# Single and paired changes to a minibinder against a Caldisphaera PUA domain-containing protein

The target was a PUA domain-containing protein from Caldisphaera.

Target sequence: MGDIKLSEKIRITKRHPLSKKEVKELKEVIIREFPKIPMQWEKVEIASYENIDIYLDNGIPCVVKANGLMFPTLLCLIKRGYQWINGVIIDRGATNAVSRGADLMLPGIKSVKGEFNENSIIASFDQEKEVPVMVGKTLYSSKKIEELIGQKSKGKAIENLHYAGDLIWKISVSL

Starting binder sequence: SEEKEERRKELAEEVLEILRENASPPDFLILAHLLFDFIENGGNADVTVERMGKIANIDEESLEEILELMKEIQE

Computed backbone of the complex, before any changes:
């Protein structure tokens, strides 16, 4: 490991199917938080890189497990649809910030989509293009966010877990 | 073949990087969807690249590079 720039390309060395029993157990866990996630549960695989596990549904990397959290990938959202996931609508400045890995701050939130509790996994949607640009963990419930943005409160609202071009994205597109 | 599939993945990753460098973050997600749809369902590479350029106002040199890569994905 010298001064030579390391390759940014991801090489998955392990990928294998789950048994029917494992799929059933995984489905129960995932559906509890994401009951409308558009997975078919027919052919489910797991792939791993470092401490990140990615579950593929009929070949599509749909759910990631990292740091004790499970959440959908942006790839799943763009390939299978995202109308089902709760979240927040954000302005373009906030879109740019979260797309560089920043956490989402309250002033960037324009409105709430759906109903959710604190610590839920949600998406952030660009107001103009209406696409998800980040998957994160909210610090506040949807009702509390509505209150805080009405008061023009400042501070962190959502922890950034996944954005396009991050390690999870790179693993996902390599599969 | 396994070698051909690996090459296609490498080409797709290269296209995605060019798109990411040339599009705003929300446009990039739209363009990524177009690329994956092209790979999975086929289509005309010239038409797809023209759509990408209109969505993100990508310069001709970058569009030509993307087109070359996408045609190689289909071979």

All structures and outcomes described here were computed, and none was measured in a binding experiment.

## Round 1: P26Q and E40Q

With P26Q and E40Q, the binder was predicted to bind much more weakly than the starting design. In its second helix, P26 had rested against target R92, T95, D126 and K129, and E40 had formed a salt bridge with target K79. Glutamine lacks both the compact ring of proline and the charge of glutamate, so either change could have been costly. The variant could not be placed reliably on the target, and the starting design remained the current lead.

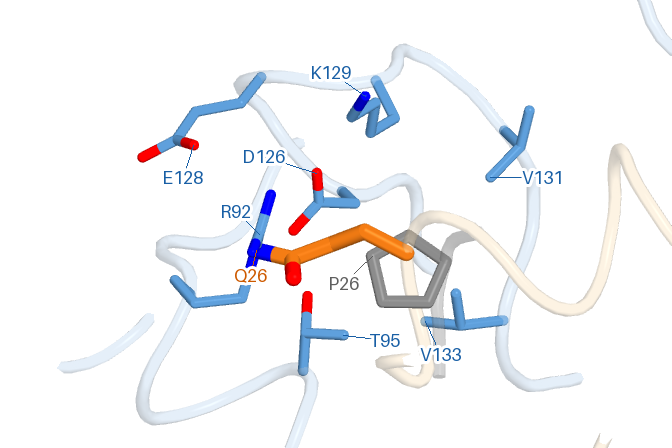
P26Q laid onto the starting design's pose near target R92, T95, D126 and K129, with the old side chain in gray, the new one in orange and target residues in blue. In every panel, a dashed line is a polar contact in that particular model; some don't hold up in repeat predictions, and the text doesn't count them.

## Round 2: F36Y and E40D

The modelled interaction got stronger with F36Y and E40D, both in the second helix. F36 had packed against target L75, I78 and K79; tyrosine kept L75 and K79 but not I78. The shorter D40 preserved the salt bridge to target K79. Elsewhere, binder K9 gained contact with target L175 and binder E13 with target V173, while binder L29 lost its packing against I78.

Keeping an aromatic ring and a negative charge while adjusting their shapes may have let the binder settle differently, although neither change could be credited alone. This variant became the current lead.

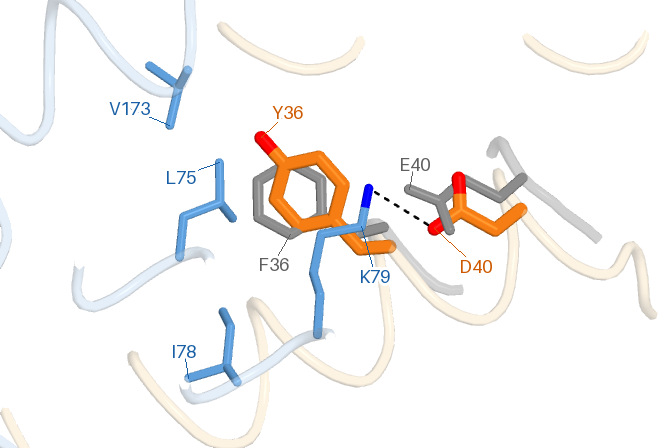
F36Y and E40D with target L75, I78, K79 and V173.

## Round 3: E14W and L16W

E14W and L16W, in the first helix, were together predicted to be very harmful. Position 14 had no persistent target contact as either residue. L16 had packed against target V173, whereas W16 lay against A164 and W169. Binder L29 regained target I78 and binder Y36 reached V173, but binder E13 lost V173. The bulky ring at 16 may have disturbed the fit between the helices and the target, though W14 could also have contributed. Both changes were dropped.

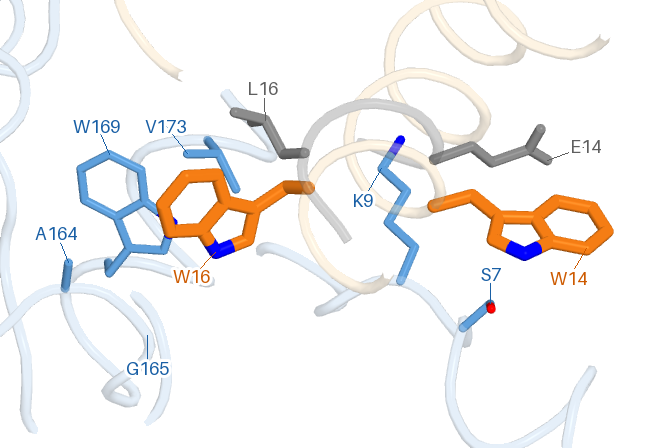
L16W and E14W with target K9, A164, G165, W169 and V173.

## Round 4: P25Y

P25Y was predicted to make binding far weaker than in the current lead. P25, at the start of the second helix, had sat against target S99, and the tyrosine variant yielded no dependable binding position. Proline is compact and suits the first turn of a helix, so a large aromatic residue may have crowded the target or loosened that turn. P25 was retained.

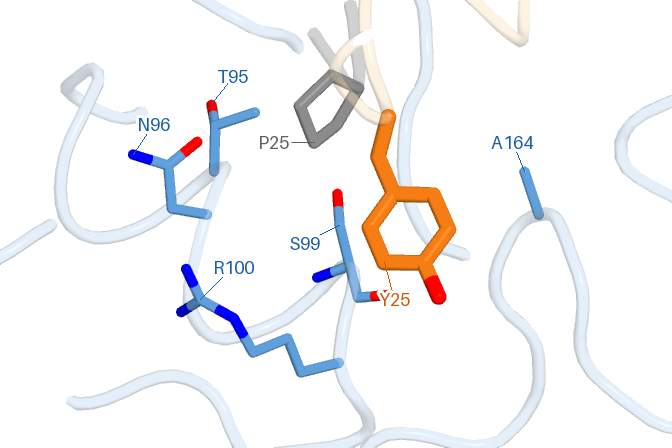
P25Y with target T95, N96, S99 and R100.

## Round 5: L29I

With L29I, the binder was predicted to bind more tightly. In the current lead, this second-helix leucine had only grazed target I78, V131, P132, A164 and W169. Isoleucine packed properly against I78, V131 and P132, and binder L16 gained contact with target W169. The two side chains are equal in size, but isoleucine branches closer to the backbone, a shape that apparently fitted this hydrophobic patch better. The variant became the current lead, carrying I29, Y36 and D40.

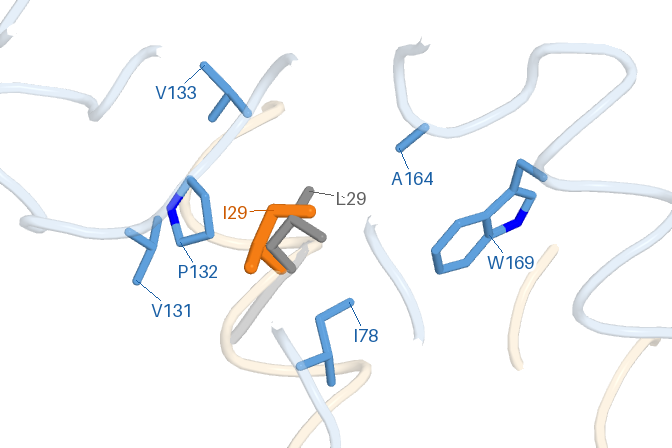
L29I with target I78, V131, P132, A164 and W169.

## Round 6: E17D

E17D was predicted to be harmless but brought no gain. Neither acid made a lasting contact with the target from this first-helix position, so shortening the side chain while keeping its charge probably had little to disturb. The current lead was unchanged.

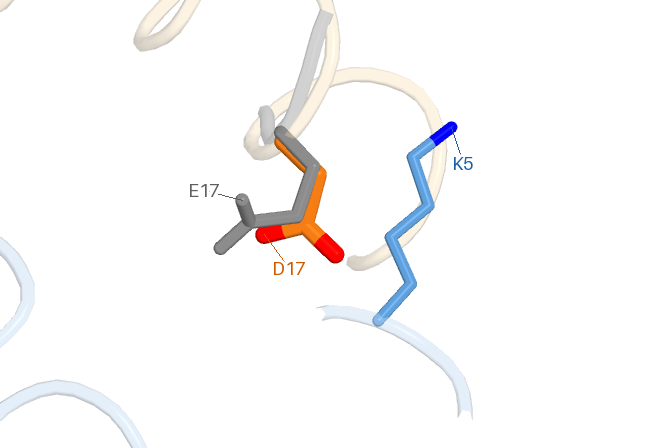
E17D with target K5.

## Round 7: E13F and D40P

The modelled interaction got weaker when E13F and D40P were introduced together. E13, in the first helix, had packed against target V173 and S174 and hydrogen-bonded to the S174 backbone. Phenylalanine kept V173 but exchanged S174 for target E8 and K9. P40 lost the salt bridge to target K79, and binder I29 and I30 lost target P132 and V131, respectively.

Proline carries no charge and tends to disrupt a helix beyond its first turn, making D40P a plausible cause, although the effects were not separated. Neither change was kept.

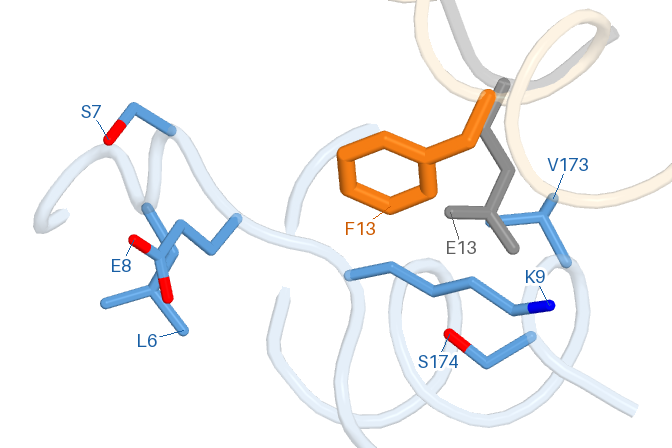
E13F with target E8, K9, V173 and S174.

## Round 8: R20G

R20G left predicted binding about the same. Removing this first-helix side chain ended its packing against target G165, and binder E13 lost its hydrogen bond to the target S174 backbone. Meanwhile, binder E6 and E10 formed salt bridges with target R11. These may have offset the losses, or the lost contacts may have mattered little. The current lead kept R20.

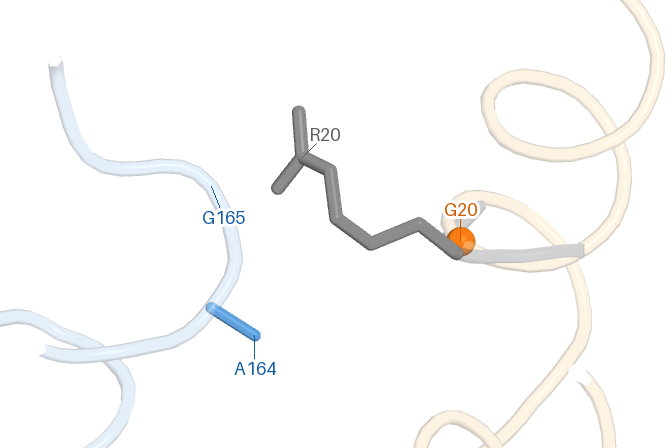
R20G with target A164 and G165.

## Round 9: A32S

Predicted binding was essentially unaffected by A32S. From the second helix, both alanine and serine only brushed target I78 and W169. Binder E13 lost its hydrogen bond to target S174, and binder L16 lost target W169. Serine is probably small enough to sit beside these hydrophobic residues without forcing its hydroxyl against them. The change was not adopted.

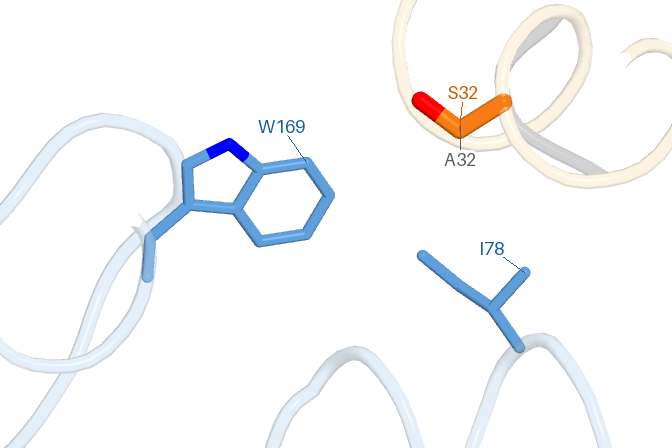
A32S with target I78 and W169.

## Round 10: D40Y

The binder carrying D40Y was predicted to bind much more weakly. Tyrosine lay against target K79 but could not replace the salt bridge made by aspartate. Binder E13 also lost its contacts with target V173 and S174. New packing by binder I29 on target A164, A32 on W169 and H33 on I78 did not compensate. This single change suggested that K79 was better served by an opposite charge than by an aromatic surface, and D40 stayed.

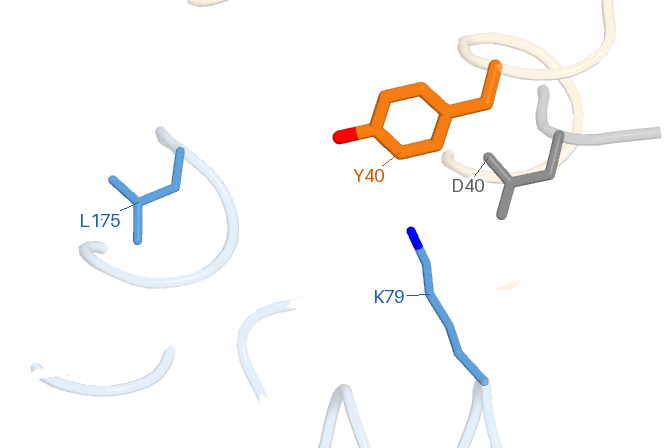
D40Y with target K79 and L175.

## Round 11: E10R

E10R, in the first helix, was predicted to be neutral. Binder E10 had packed against target K9 and formed a salt bridge with it, whereas arginine made no sustained target contact. Tolerance of a charge reversal suggested that this bridge, perhaps exposed to water, contributed little. The current lead stood.

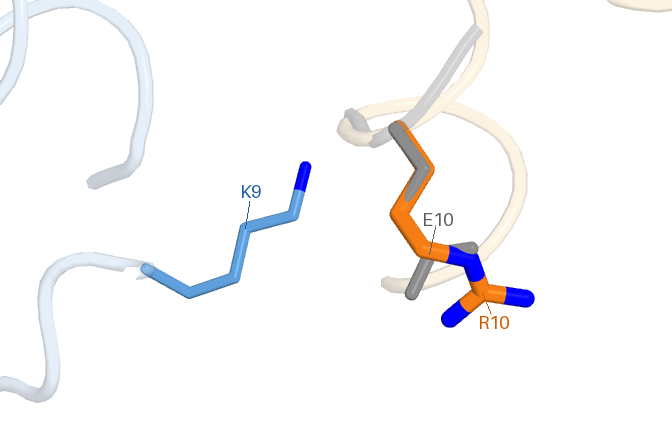
E10R with target K9.

## Round 12: E17D and S24D

The modelled interaction was about as strong with E17D and S24D as without them. D17 again stayed clear of the target. S24, in the loop before the second helix, had scarcely reached target R92, and aspartate formed a salt bridge with it. The contacts did not explain why this favorable pairing brought no benefit. Neither change was carried forward.

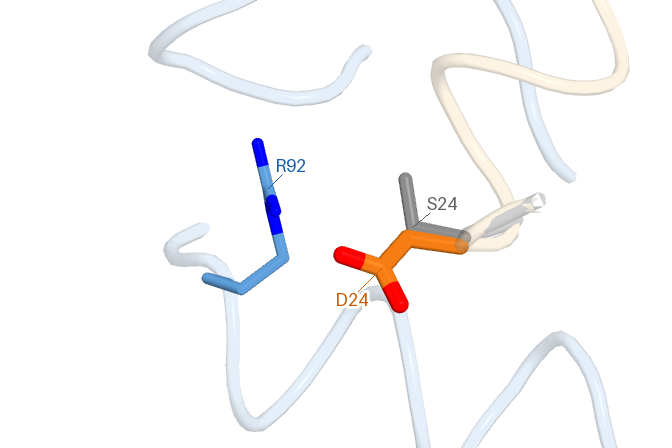
S24D with target R92.

## Round 13: E13N

E13N made no appreciable difference to predicted binding. The shorter, uncharged asparagine still packed against target V173 but gave up both the packing and the backbone hydrogen bond at target S174. Those S174 contacts therefore seemed dispensable, which indirectly pointed toward position 40 as the larger problem in rounds 7 and 10. The current lead retained E13.

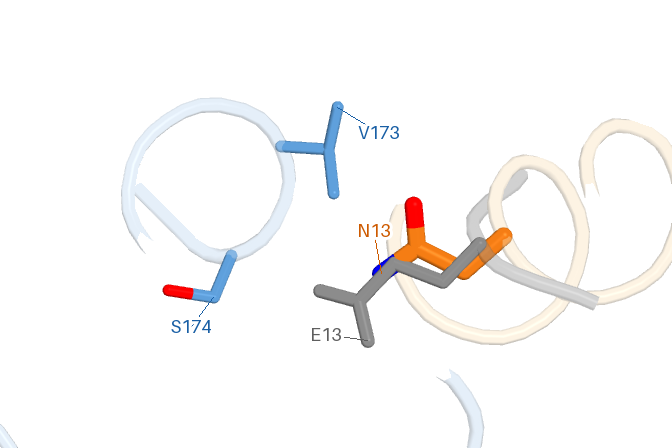
E13N with target V173 and S174.

## Round 14: I55L

I55L, in the third helix, was predicted to be harmless. Both side chains made only glancing contact with target K129. Unlike position 29, this site apparently offered too little target surface for the branching of the side chain to matter. The change was not taken up.

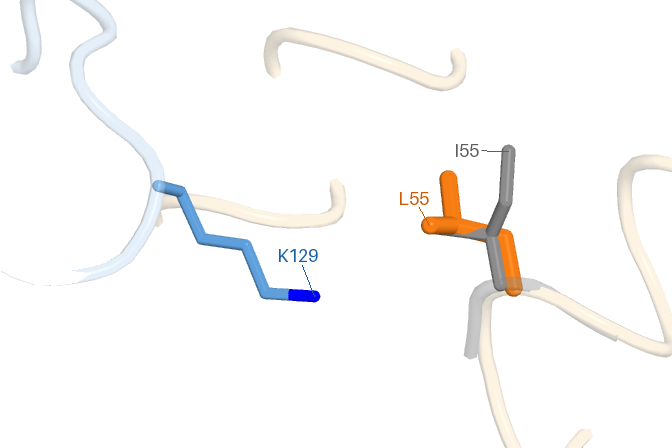
I55L with target K129.

## Round 15: E10D and S24P

Combining E10D with S24P left the modelled interaction much as it was. Binder D10 kept the salt bridge to target K9 but no longer packed against it, and P24 lost the marginal contact that serine had made with target R92. As in rounds 11 and 12, both positions appeared permissive. The current lead did not change.

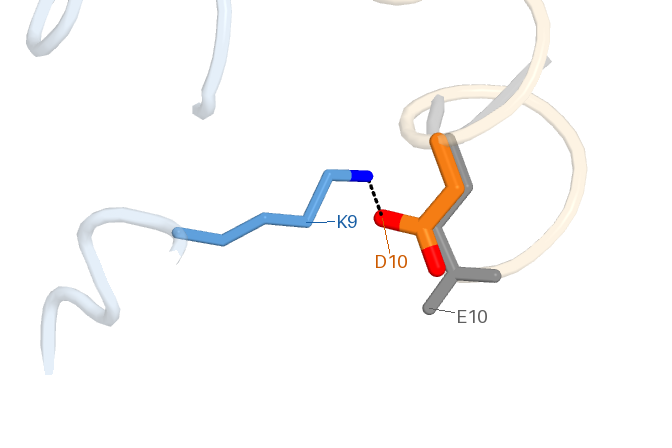
E10D with target K9.

## Round 16: E17D and R20G

The pair E17D and R20G was predicted to be neither helpful nor harmful. D17 just reached target S7, while G20 lost the contact with target G165. Binder E13 also lost target S174, and binder I29 lost target P132. The result matched those of the two single changes and suggested that this stretch of the first helix contributed little through these side chains. The pair was set aside.

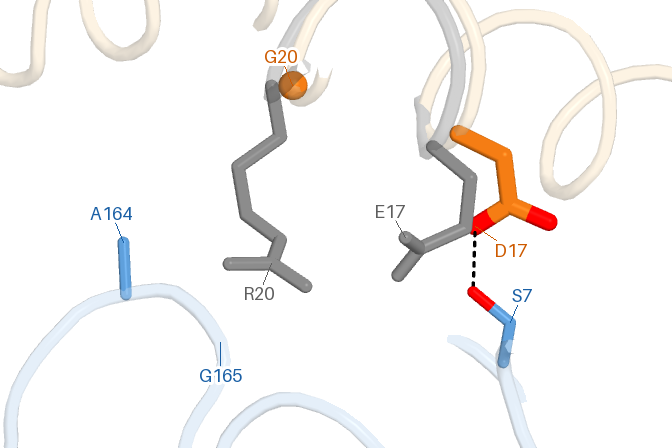
R20G and E17D with target S7, A164 and G165.

## Round 17: A32V

With A32V, the binder was predicted to bind about as tightly as the current lead. Valine packed against target I78 and W169, which alanine had hardly touched, but binder L16 lost its contact with W169. The site seemed to have room for a small branched side chain, with the new packing perhaps merely replacing the old. A32 remained.

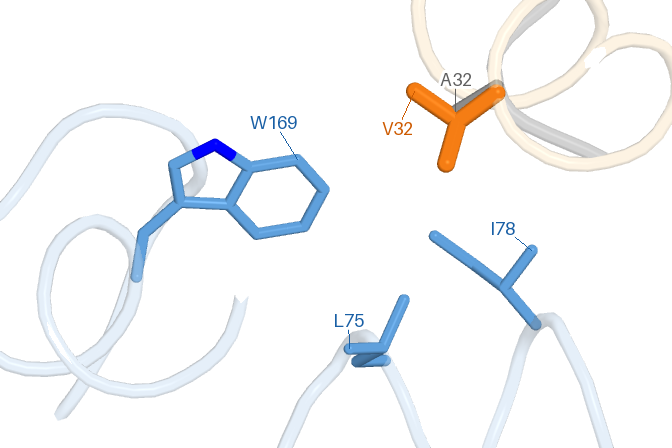
A32V with target L75, I78 and W169.

## Round 18: A32M

The modelled interaction got much weaker with A32M. Methionine packed against target L75, I78 and W169, and binder H33 gained packing against I78, while binder I29 lost target P132. Since alanine, serine and valine were all tolerated, the longer side chain probably overfilled the space and shifted the second helix. Despite its added hydrophobic contact, the change was rejected.

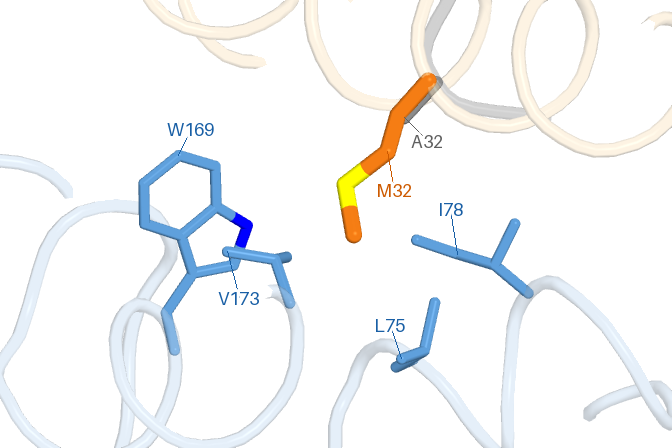
A32M with target L75, I78, W169 and V173.

## The final design and what the target favors

The best design overall was the one from round 5, carrying L29I, F36Y and E40D. It was predicted to bind more tightly than the starting design, and its interface was modelled with confidence.

Final binder sequence: SEEKEERRKELAEEVLEILRENASPPDFIILAHLLYDFIDNGGNADVTVERMGKIANIDEESLEEILELMKEIQE

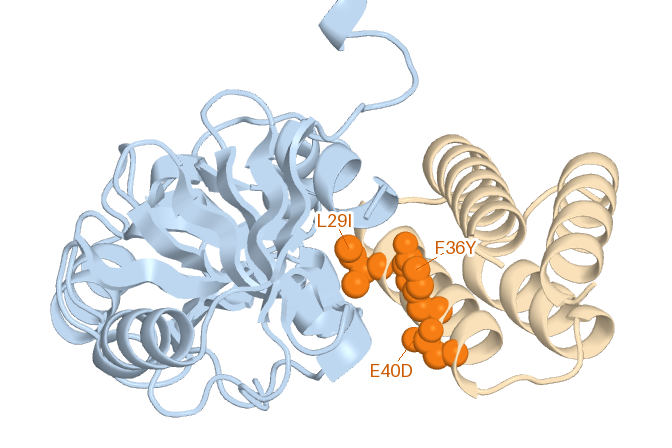
The whole final complex, with the target in pale blue, the binder in pale orange and the side chains that differ from the start as orange spheres.

The predictions favored an interface carried mainly by the binder's second helix. Proline suited position 25, against target S99, and possibly position 26, which was changed only as part of a pair. Isoleucine was preferred to leucine at 29, against target I78, V131 and P132. Position 32, facing I78 and W169, called for a small residue, with alanine, serine and valine performing alike. An aromatic residue at 36 and an acid at 40 matched target L75 and K79, with tyrosine and aspartate the best pair tried.

In the final model, binder D27 also paired with target K129, F28 packed against A164 and W169, I30 lay against K129 and V131, and H33 hydrogen-bonded to the I78 backbone. These positions were never varied, so their importance was untested. On the first helix, L16 covered target W169 and V173. Binder positions 10, 13, 17, 20, 24 and 55 tolerated substitutions without predicted gain.

The predictions argued against removing the negative charge at 40, placing tyrosine at 25 or methionine at 32, and introducing tryptophans at 14 and 16 together. Overall, they favored modest adjustments of side-chain shape that preserved the salt bridge to target K79 over added bulk.